Engineer: The target is a DNA-binding protein from Euryarchaeota: MKREVIIDTNGLMIPGQFGIDIFMELKRLGFDSYVVPRASVRELEKISTQGRGRDSTAAKIALSLLDRCTIVEKEGFADDVIMELATSKEDTVLTSDVELKKRLCSKGVSIVQLRERTHLSL

The starting antibody Fv, numbered sequentially along each chain, is: VH: QVQLVQSGAEVKKPGESVKVSCKASGYTFGMFLIHWVRQAPGQGLEWMGWIFVFTDLPQYNEKFKGRVTITADKSTSTAYMELSSLRSEDTAVYYCARQNGGFDYWGQGTTVTVSS VL: DIQMTQSPSSLSASVGDRVTITCKASQNIDDYLAWYQQKPGKAPKLLISSATSLHSGVPSRFSGSGSGTDFTLTISSLQPEDFATYFCQQDGDEPWTFGQGTKVEIK

This is the structural model for those sequences.
Amino acid sequence: MKREVIIDTNGLMIPGQFGIDIFMELKRLGFDSYVVPRASVRELEKISTQGRGRDSTAAKIALSLLDRCTIVEKEGFADDVIMELATSKEDTVLTSDVELKKRLCSKGVSIVQLRERTHLSL
Amino acid sequence: QVQLVQSGAEVKKPGESVKVSCKASGYTFGMFLIHWVRQAPGQGLEWMGWIFVFTDLPQYNEKFKGRVTITADKSTSTAYMELSSLRSEDTAVYYCARQNGGFDYWGQGTTVTVSS
Amino acid sequence: DIQMTQSPSSLSASVGDRVTITCKASQNIDDYLAWYQQKPGKAPKLLISSATSLHSGVPSRFSGSGSGTDFTLTISSLQPEDFATYFCQQDGDEPWTFGQGTKVEIK
């Protein structure tokens, strides 16, 4: 069975910001299916064209990584879509957003996050 | 130990092309940007573009109007910069550099001389 | 394109002097600024990124300050190895641009 992780906007920006192969890290943690909401893709498109400096560059890089991901076509804001997709302890989300982590943790959802700017961990 | 080692000096005539190589070692090549920066004699530094090697995504300074092509070969950990339709004002030292925050490691430079 | 203007273009100083180099951006670049040192015949060497962050292995006598449009590199006590040319560089908007350089010479 494939084990999936939902990646938010900032999760996809990690390679461009820190030089970390998030797919190799996620595979090391046991995930081989990578899911991104369409709303997060739209956020990345906005950052890539309207953002500045390394954030704009990181968003361009993140958009180029989408070939490795499955895009979910659900209406709504990215956080709300993620909350709809991740419903239990068997679901996992890669995020650094403090508020989103709180909402997911209250449902028992597993969180992958960047540690020490070097690696991902549960 | 991170190293960027560039190809040797080139002498070219106007209208020709040059392709400079930059071989990386000591880190995971694909996950960093490689930039190309040049410096004409007695002049400042000029950014030419970057490549994200993992996905073959380049970005270019519009100044070069499609004369520059930046590529990479993951199997040899080597980035390339090709500059076409050379002019005498393209005479410069060409550097590759890795971005990790700022440009933290630089190649030794490749002198390209364009003369008739 | 964002223009980066350094001052002074050159200066003479003695070992032990405090040296200050300024860099002015033609528009706001927040803290997207780096400083480099370059010696003749050598590639540039990163000193500071993000306006104030000292790069690993760089002596603590180097410091950076500023944000927005006005930035400063300070060498608190000049050493013999610090005689070089210094460049600022913005990475706030493409194309990335460099200052014209400041040459620090021995008095």

Analyst: All structures and binding effects here are predicted by computation, not measured.

Engineer: What about serine, isoleucine and proline in place of heavy Phe54, Thr55 and Leu57, with leucine in place of light Ile29?

Analyst: The heavy residues contact target Lys60, Ser64, Leu65 and Arg68; Ile29 grazes target Arg52. Computed binding drops sharply, leaving no reliable pose. Disturbing three neighboring contacts may loosen the heavy loop's grip.

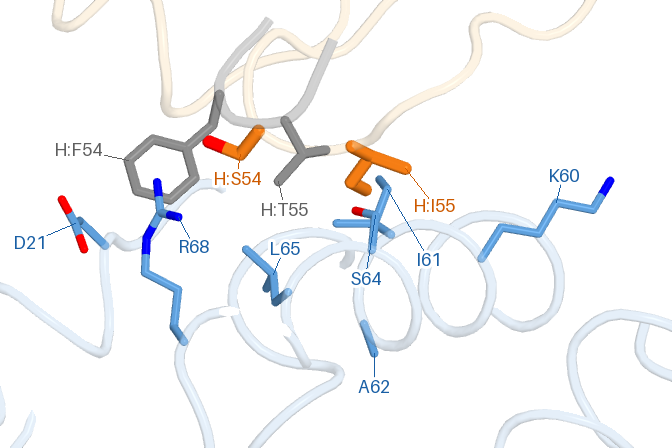
Heavy Ile55 and Ser54 overlaid on the earlier pose near target Ser64, Leu65 and Arg68 (old side chains gray, new orange, target blue). Here and below, any dashes link polar atoms that lie close in one sampled model; a bond that most other predictions lack is treated as absent in the text.

Engineer: And glutamate in place of light Tyr32, which rests against target Arg52 and Gly53?

Analyst: It is predicted to be harmless, but isn't kept. Glu32 hydrogen-bonds to target Arg54's backbone, perhaps offsetting light Asp93's lost salt bridge to target Arg52.

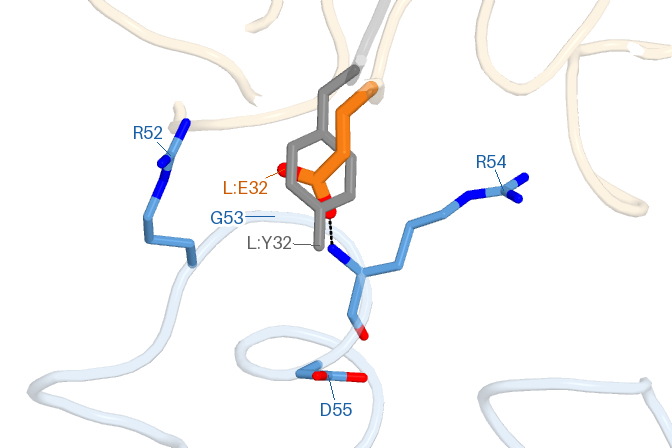
Glutamate in place of light Tyr32, beside target Arg52 and Arg54.

Engineer: Glutamate in place of heavy Phe54, which lies against target Leu65 and Arg68?

Analyst: That outperforms the start in silico and becomes the working design. Glu54 forms a salt bridge with Arg68, which apparently prefers an opposite charge to a nonpolar ring.

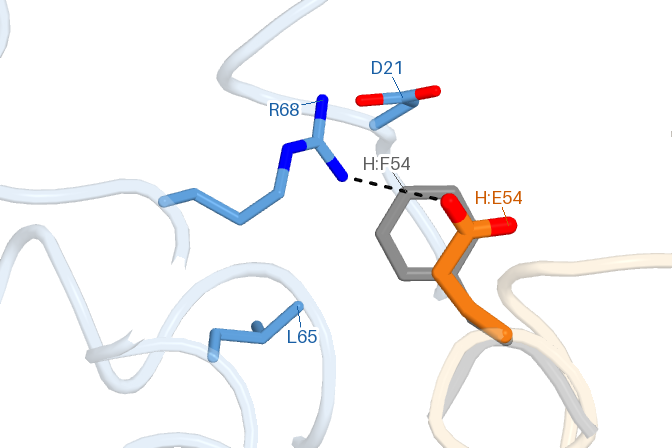
Glutamate in place of heavy Phe54, near target Leu65 and Arg68.

Engineer: Lysine in place of both heavy Met31 and Glu54, valine in place of heavy Phe52, and glutamate in place of heavy Gln59?

Analyst: Besides Glu54's bridge, these touch target Ile20, Asp21, Ile61, Leu65 and, faintly, Lys60. The design underperforms badly in silico, without a dependable pose. Lys54 may repel target Arg68, while valine offers less packing surface.

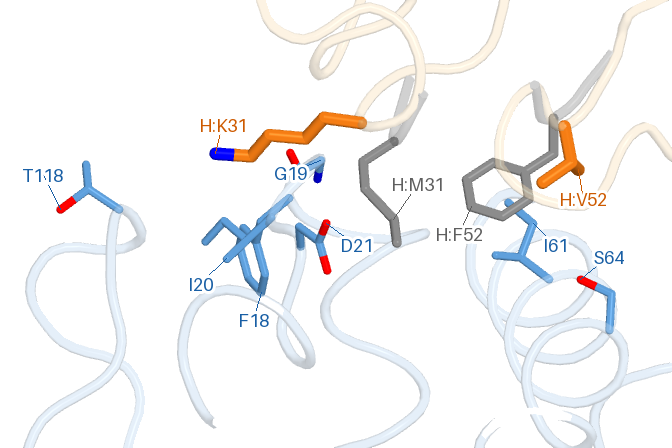
Heavy Lys31 and Val52 overlaid on the earlier pose near target Asp21 and Ile61.

Engineer: Threonine, methionine and tyrosine in place of heavy Met31, Phe52 and Asn100?

Analyst: The first two contact target Ile20, Asp21, Ile61 and Leu65; Asn100 brushes target Phe18. This is predicted to impair binding severely. The antibody shifts, with Tyr100 occupying Met31's former patch and heavy Thr55 losing its hydrogen bond to target Ser64, suggesting a poorer fit.

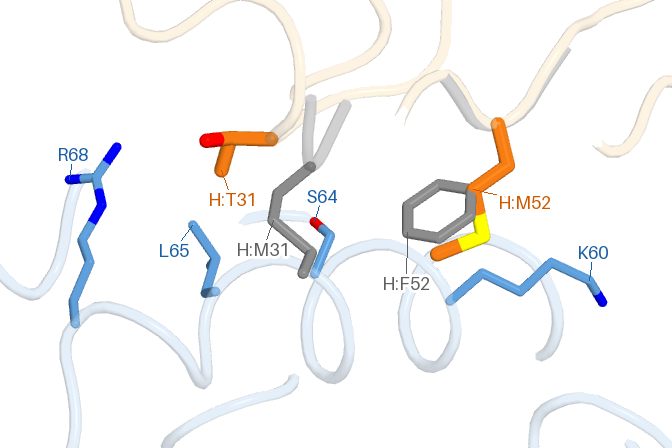
Heavy Thr31 and Met52 near target Lys60, Ser64 and Leu65, with the old binder overlaid on the new pose.

Engineer: Phenylalanine and glutamate in place of heavy Gln99 and Gly101, plus leucine in place of light Trp96?

Analyst: Gln99 and Trp96 skim target Arg54 and Thr57; Gly101 has no steady partner. Computed binding goes up, and all three carry forward. Glu101 pairs with target Arg117, the likeliest cause, since the others make little contact.

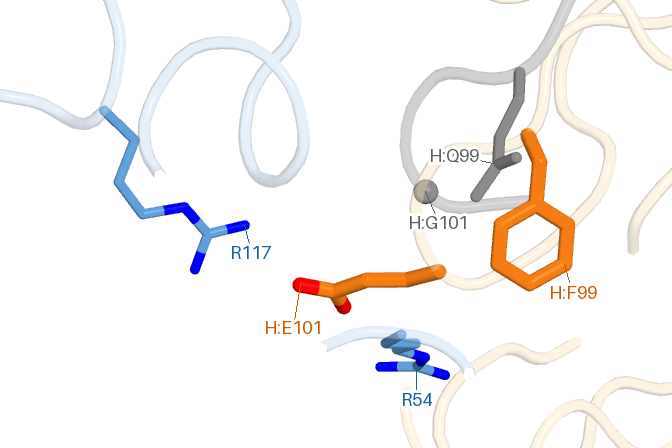
Heavy Glu101 and Phe99, with target Arg117 and Arg54.

Engineer: Isoleucine in place of heavy Leu57, with asparagine and aspartate in place of light Asp30 and Tyr32?

Analyst: Leu57 spans target Lys60, Ile61 and Ser64; Asp30 bridges to target Arg52, and Tyr32 touches target Arg54. The combination is predicted to weaken binding. Asp32 gains a salt bridge to Arg54, but Asn30 loses Arg52 and Ile57 retains only Ser64, probably a net cost.

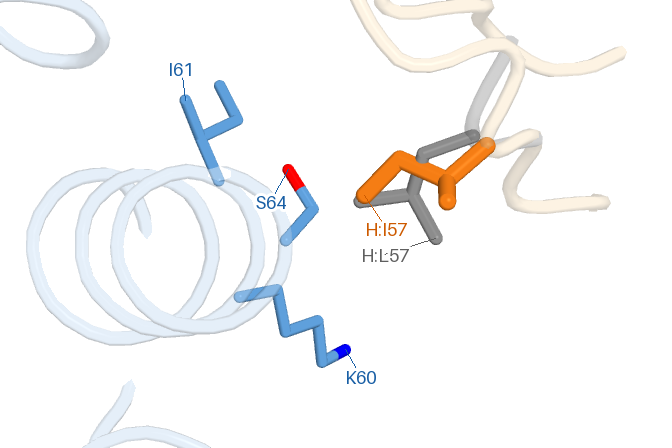
Isoleucine in place of heavy Leu57, beside target Lys60, Ile61 and Ser64.

Engineer: Tyrosine in place of heavy Glu54, with valine, serine and alanine in place of light Ile29, Asp31 and Gly92?

Analyst: Glu54 holds target Arg68, Ile29 grazes target Arg52, Asp31 is free, and Gly92 hydrogen-bonds to target Gly53, backbone to backbone. Computed binding barely moves, so the working design stays. Tyr54 hydrogen-bonds to Arg68 and packs against target Leu65, plausibly compensating for the salt bridge.

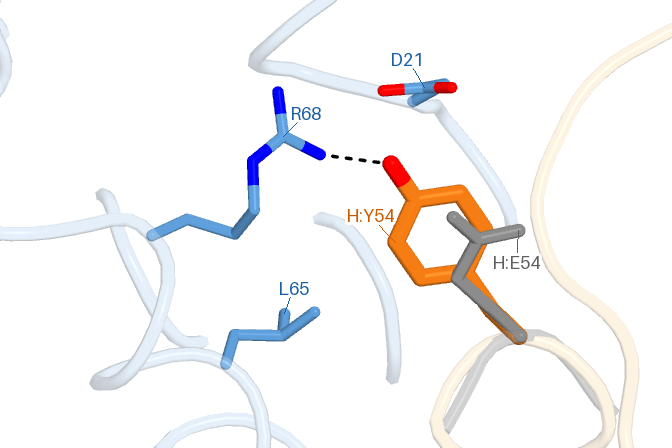
Tyrosine in place of heavy Glu54, near target Leu65 and Arg68.

Engineer: Lysine, glutamine and glycine in place of heavy Leu33, Phe99 and Asn100, plus glutamine in place of light Tyr32?

Analyst: Leu33 meets target Ile61, Tyr32 and (barely) Phe99 meet target Arg54, and Asn100 is unpartnered. This is predicted to be very harmful. Lys33 puts a charge against nonpolar Ile61, and light Asn28 and Gly92 lose backbone hydrogen bonds; either could contribute.

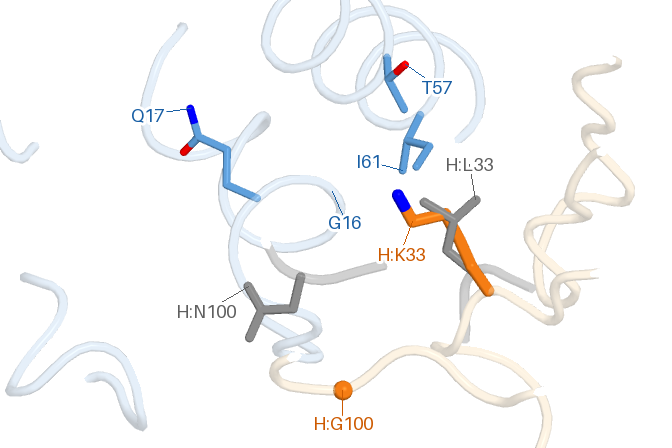
Heavy Lys33 and Gly100, with target Gln17, Thr57 and Ile61.

Engineer: Asparagine and phenylalanine in place of heavy Thr28 and Asn100, with valine and alanine in place of light Ile29 and Gly92?

Analyst: Only Gly92 has a firm contact, with target Gly53. The set is predicted to improve binding and joins the working design. Ala92 preserves that bond, Phe100 packs against target Phe18, and heavy Glu101 also reaches target Arg54. The aromatic pairing may help, though it isn't isolated.

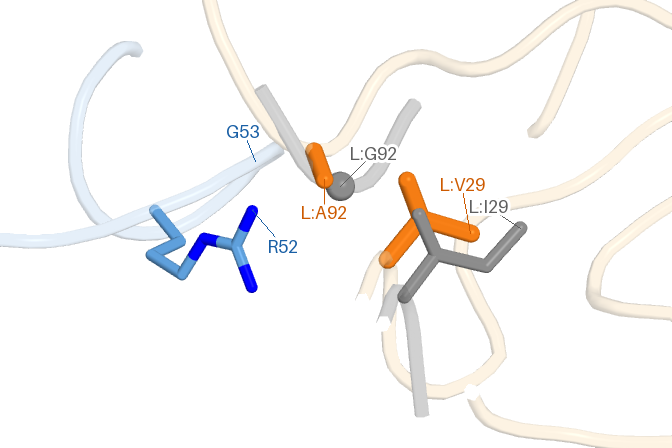
Light Ala92 and Val29, beside target Arg52 and Gly53.

Engineer: Isoleucine and tryptophan in place of heavy Phe52 and Thr55, with tyrosine and arginine in place of light Asp30 and Tyr32?

Analyst: The heavy pair contacts target Ile61, Ser64 and Leu65; the light pair, target Arg52 and Gly53. Computed binding plunges, and no credible pose emerges. Tryptophan may crowd the helix, while Arg32 would face an already positive surface.

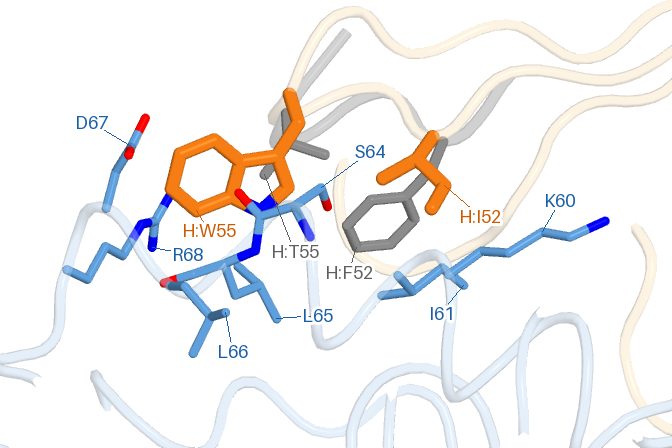
Heavy Trp55 and Ile52 overlaid on the earlier pose near target Ile61, Ser64 and Leu65.

Engineer: Proline and lysine in place of heavy Gly30 and Pro58, with glutamate in place of light Tyr32?

Analyst: Only Tyr32 touches the target, at Arg52 and Gly53. Predicted binding is essentially unchanged, and nothing is kept. Glu32 bridges to target Arg54 as heavy Glu101 releases it, possibly an even exchange.

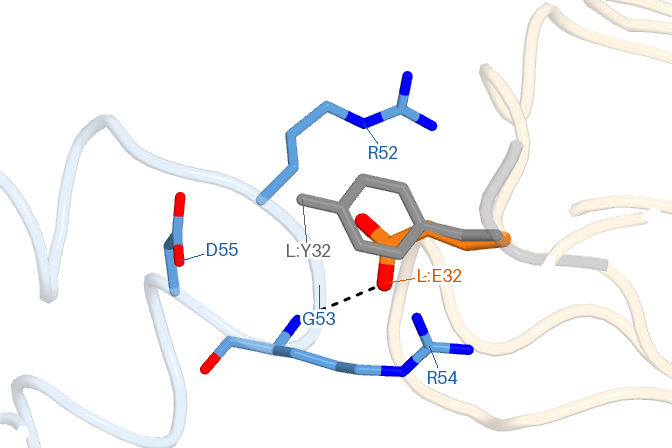
Glutamate in place of light Tyr32, near target Gly53 and Arg54.

Engineer: Proline, lysine and leucine in place of heavy Val53, Pro58 and Phe103, again with glutamate in place of light Tyr32?

Analyst: Again only Tyr32 makes steady contact, with target Arg52 and Gly53. This is predicted to strengthen binding and becomes the working design. Glu32 and heavy Phe99 engage target Arg54, but Glu32 brought no gain before. Pro53 or Leu103 may shape the loops indirectly; the contacts don't settle it.

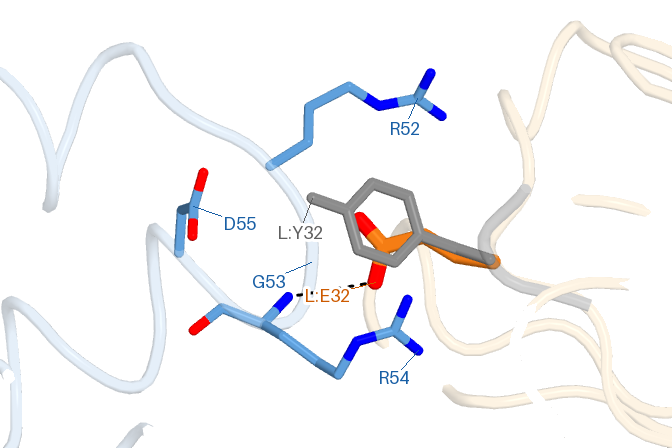
Glutamate in place of light Tyr32, with target Arg52 through Asp55.

Engineer: Isoleucine and aspartate in place of heavy Phe52 and Phe100, with glutamine and leucine in place of light Glu32 and Asp93?

Analyst: These hold target Ile61, Phe18, Arg54 and Arg52, respectively. The substitutions are predicted to weaken binding greatly. Ile52 still reaches Ile61, but the Phe18 packing and both salt bridges vanish, which likely explains it.

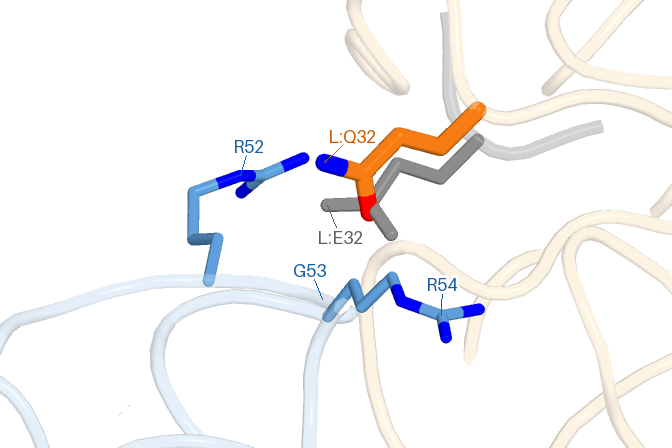
Glutamine in place of light Glu32, beside target Arg52, Gly53 and Arg54.

Engineer: Which design is best overall?

Analyst: The working design, which far outperforms the start in silico: VH: QVQLVQSGAEVKKPGESVKVSCKASGYNFGMFLIHWVRQAPGQGLEWMGWIFPETDLKQYNEKFKGRVTITADKSTSTAYMELSSLRSEDTAVYYCARFFEGLDYWGQGTTVTVSS VL: DIQMTQSPSSLSASVGDRVTITCKASQNVDDELAWYQQKPGKAPKLLISSATSLHSGVPSRFSGSGSGTDFTLTISSLQPEDFATYFCQQDADEPLTFGQGTKVEIK

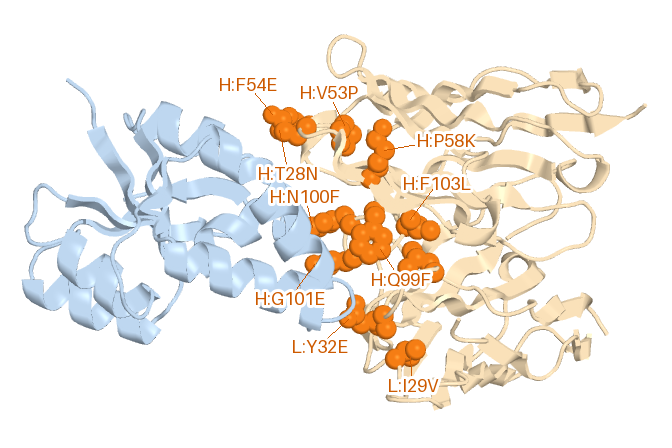
The final complex, target pale blue and binder pale orange, with changed side chains as orange spheres.

Engineer: What does this target want?

Analyst: The predictions favor acids facing its arginines: light Asp30 and Asp93 for Arg52, light Glu32 and Asp91 for Arg54, heavy Glu54 for Arg68, and heavy Glu101 for Arg117. Tyrosine also appears tolerable at heavy 54 and light 32.

They favor nonpolar packing from heavy Met31 and Phe100 along target Phe18 to Asp21, and from heavy Trp50, Phe52 and Leu57 along the helix bearing target Ile61. Heavy Thr55 supplies a small hydrogen-bonding side chain for target Ser64.

They disfavor positive charges facing those arginines, charges against nonpolar patches, and replacing heavy Phe52 or Thr55, although those warnings all come from combined substitutions.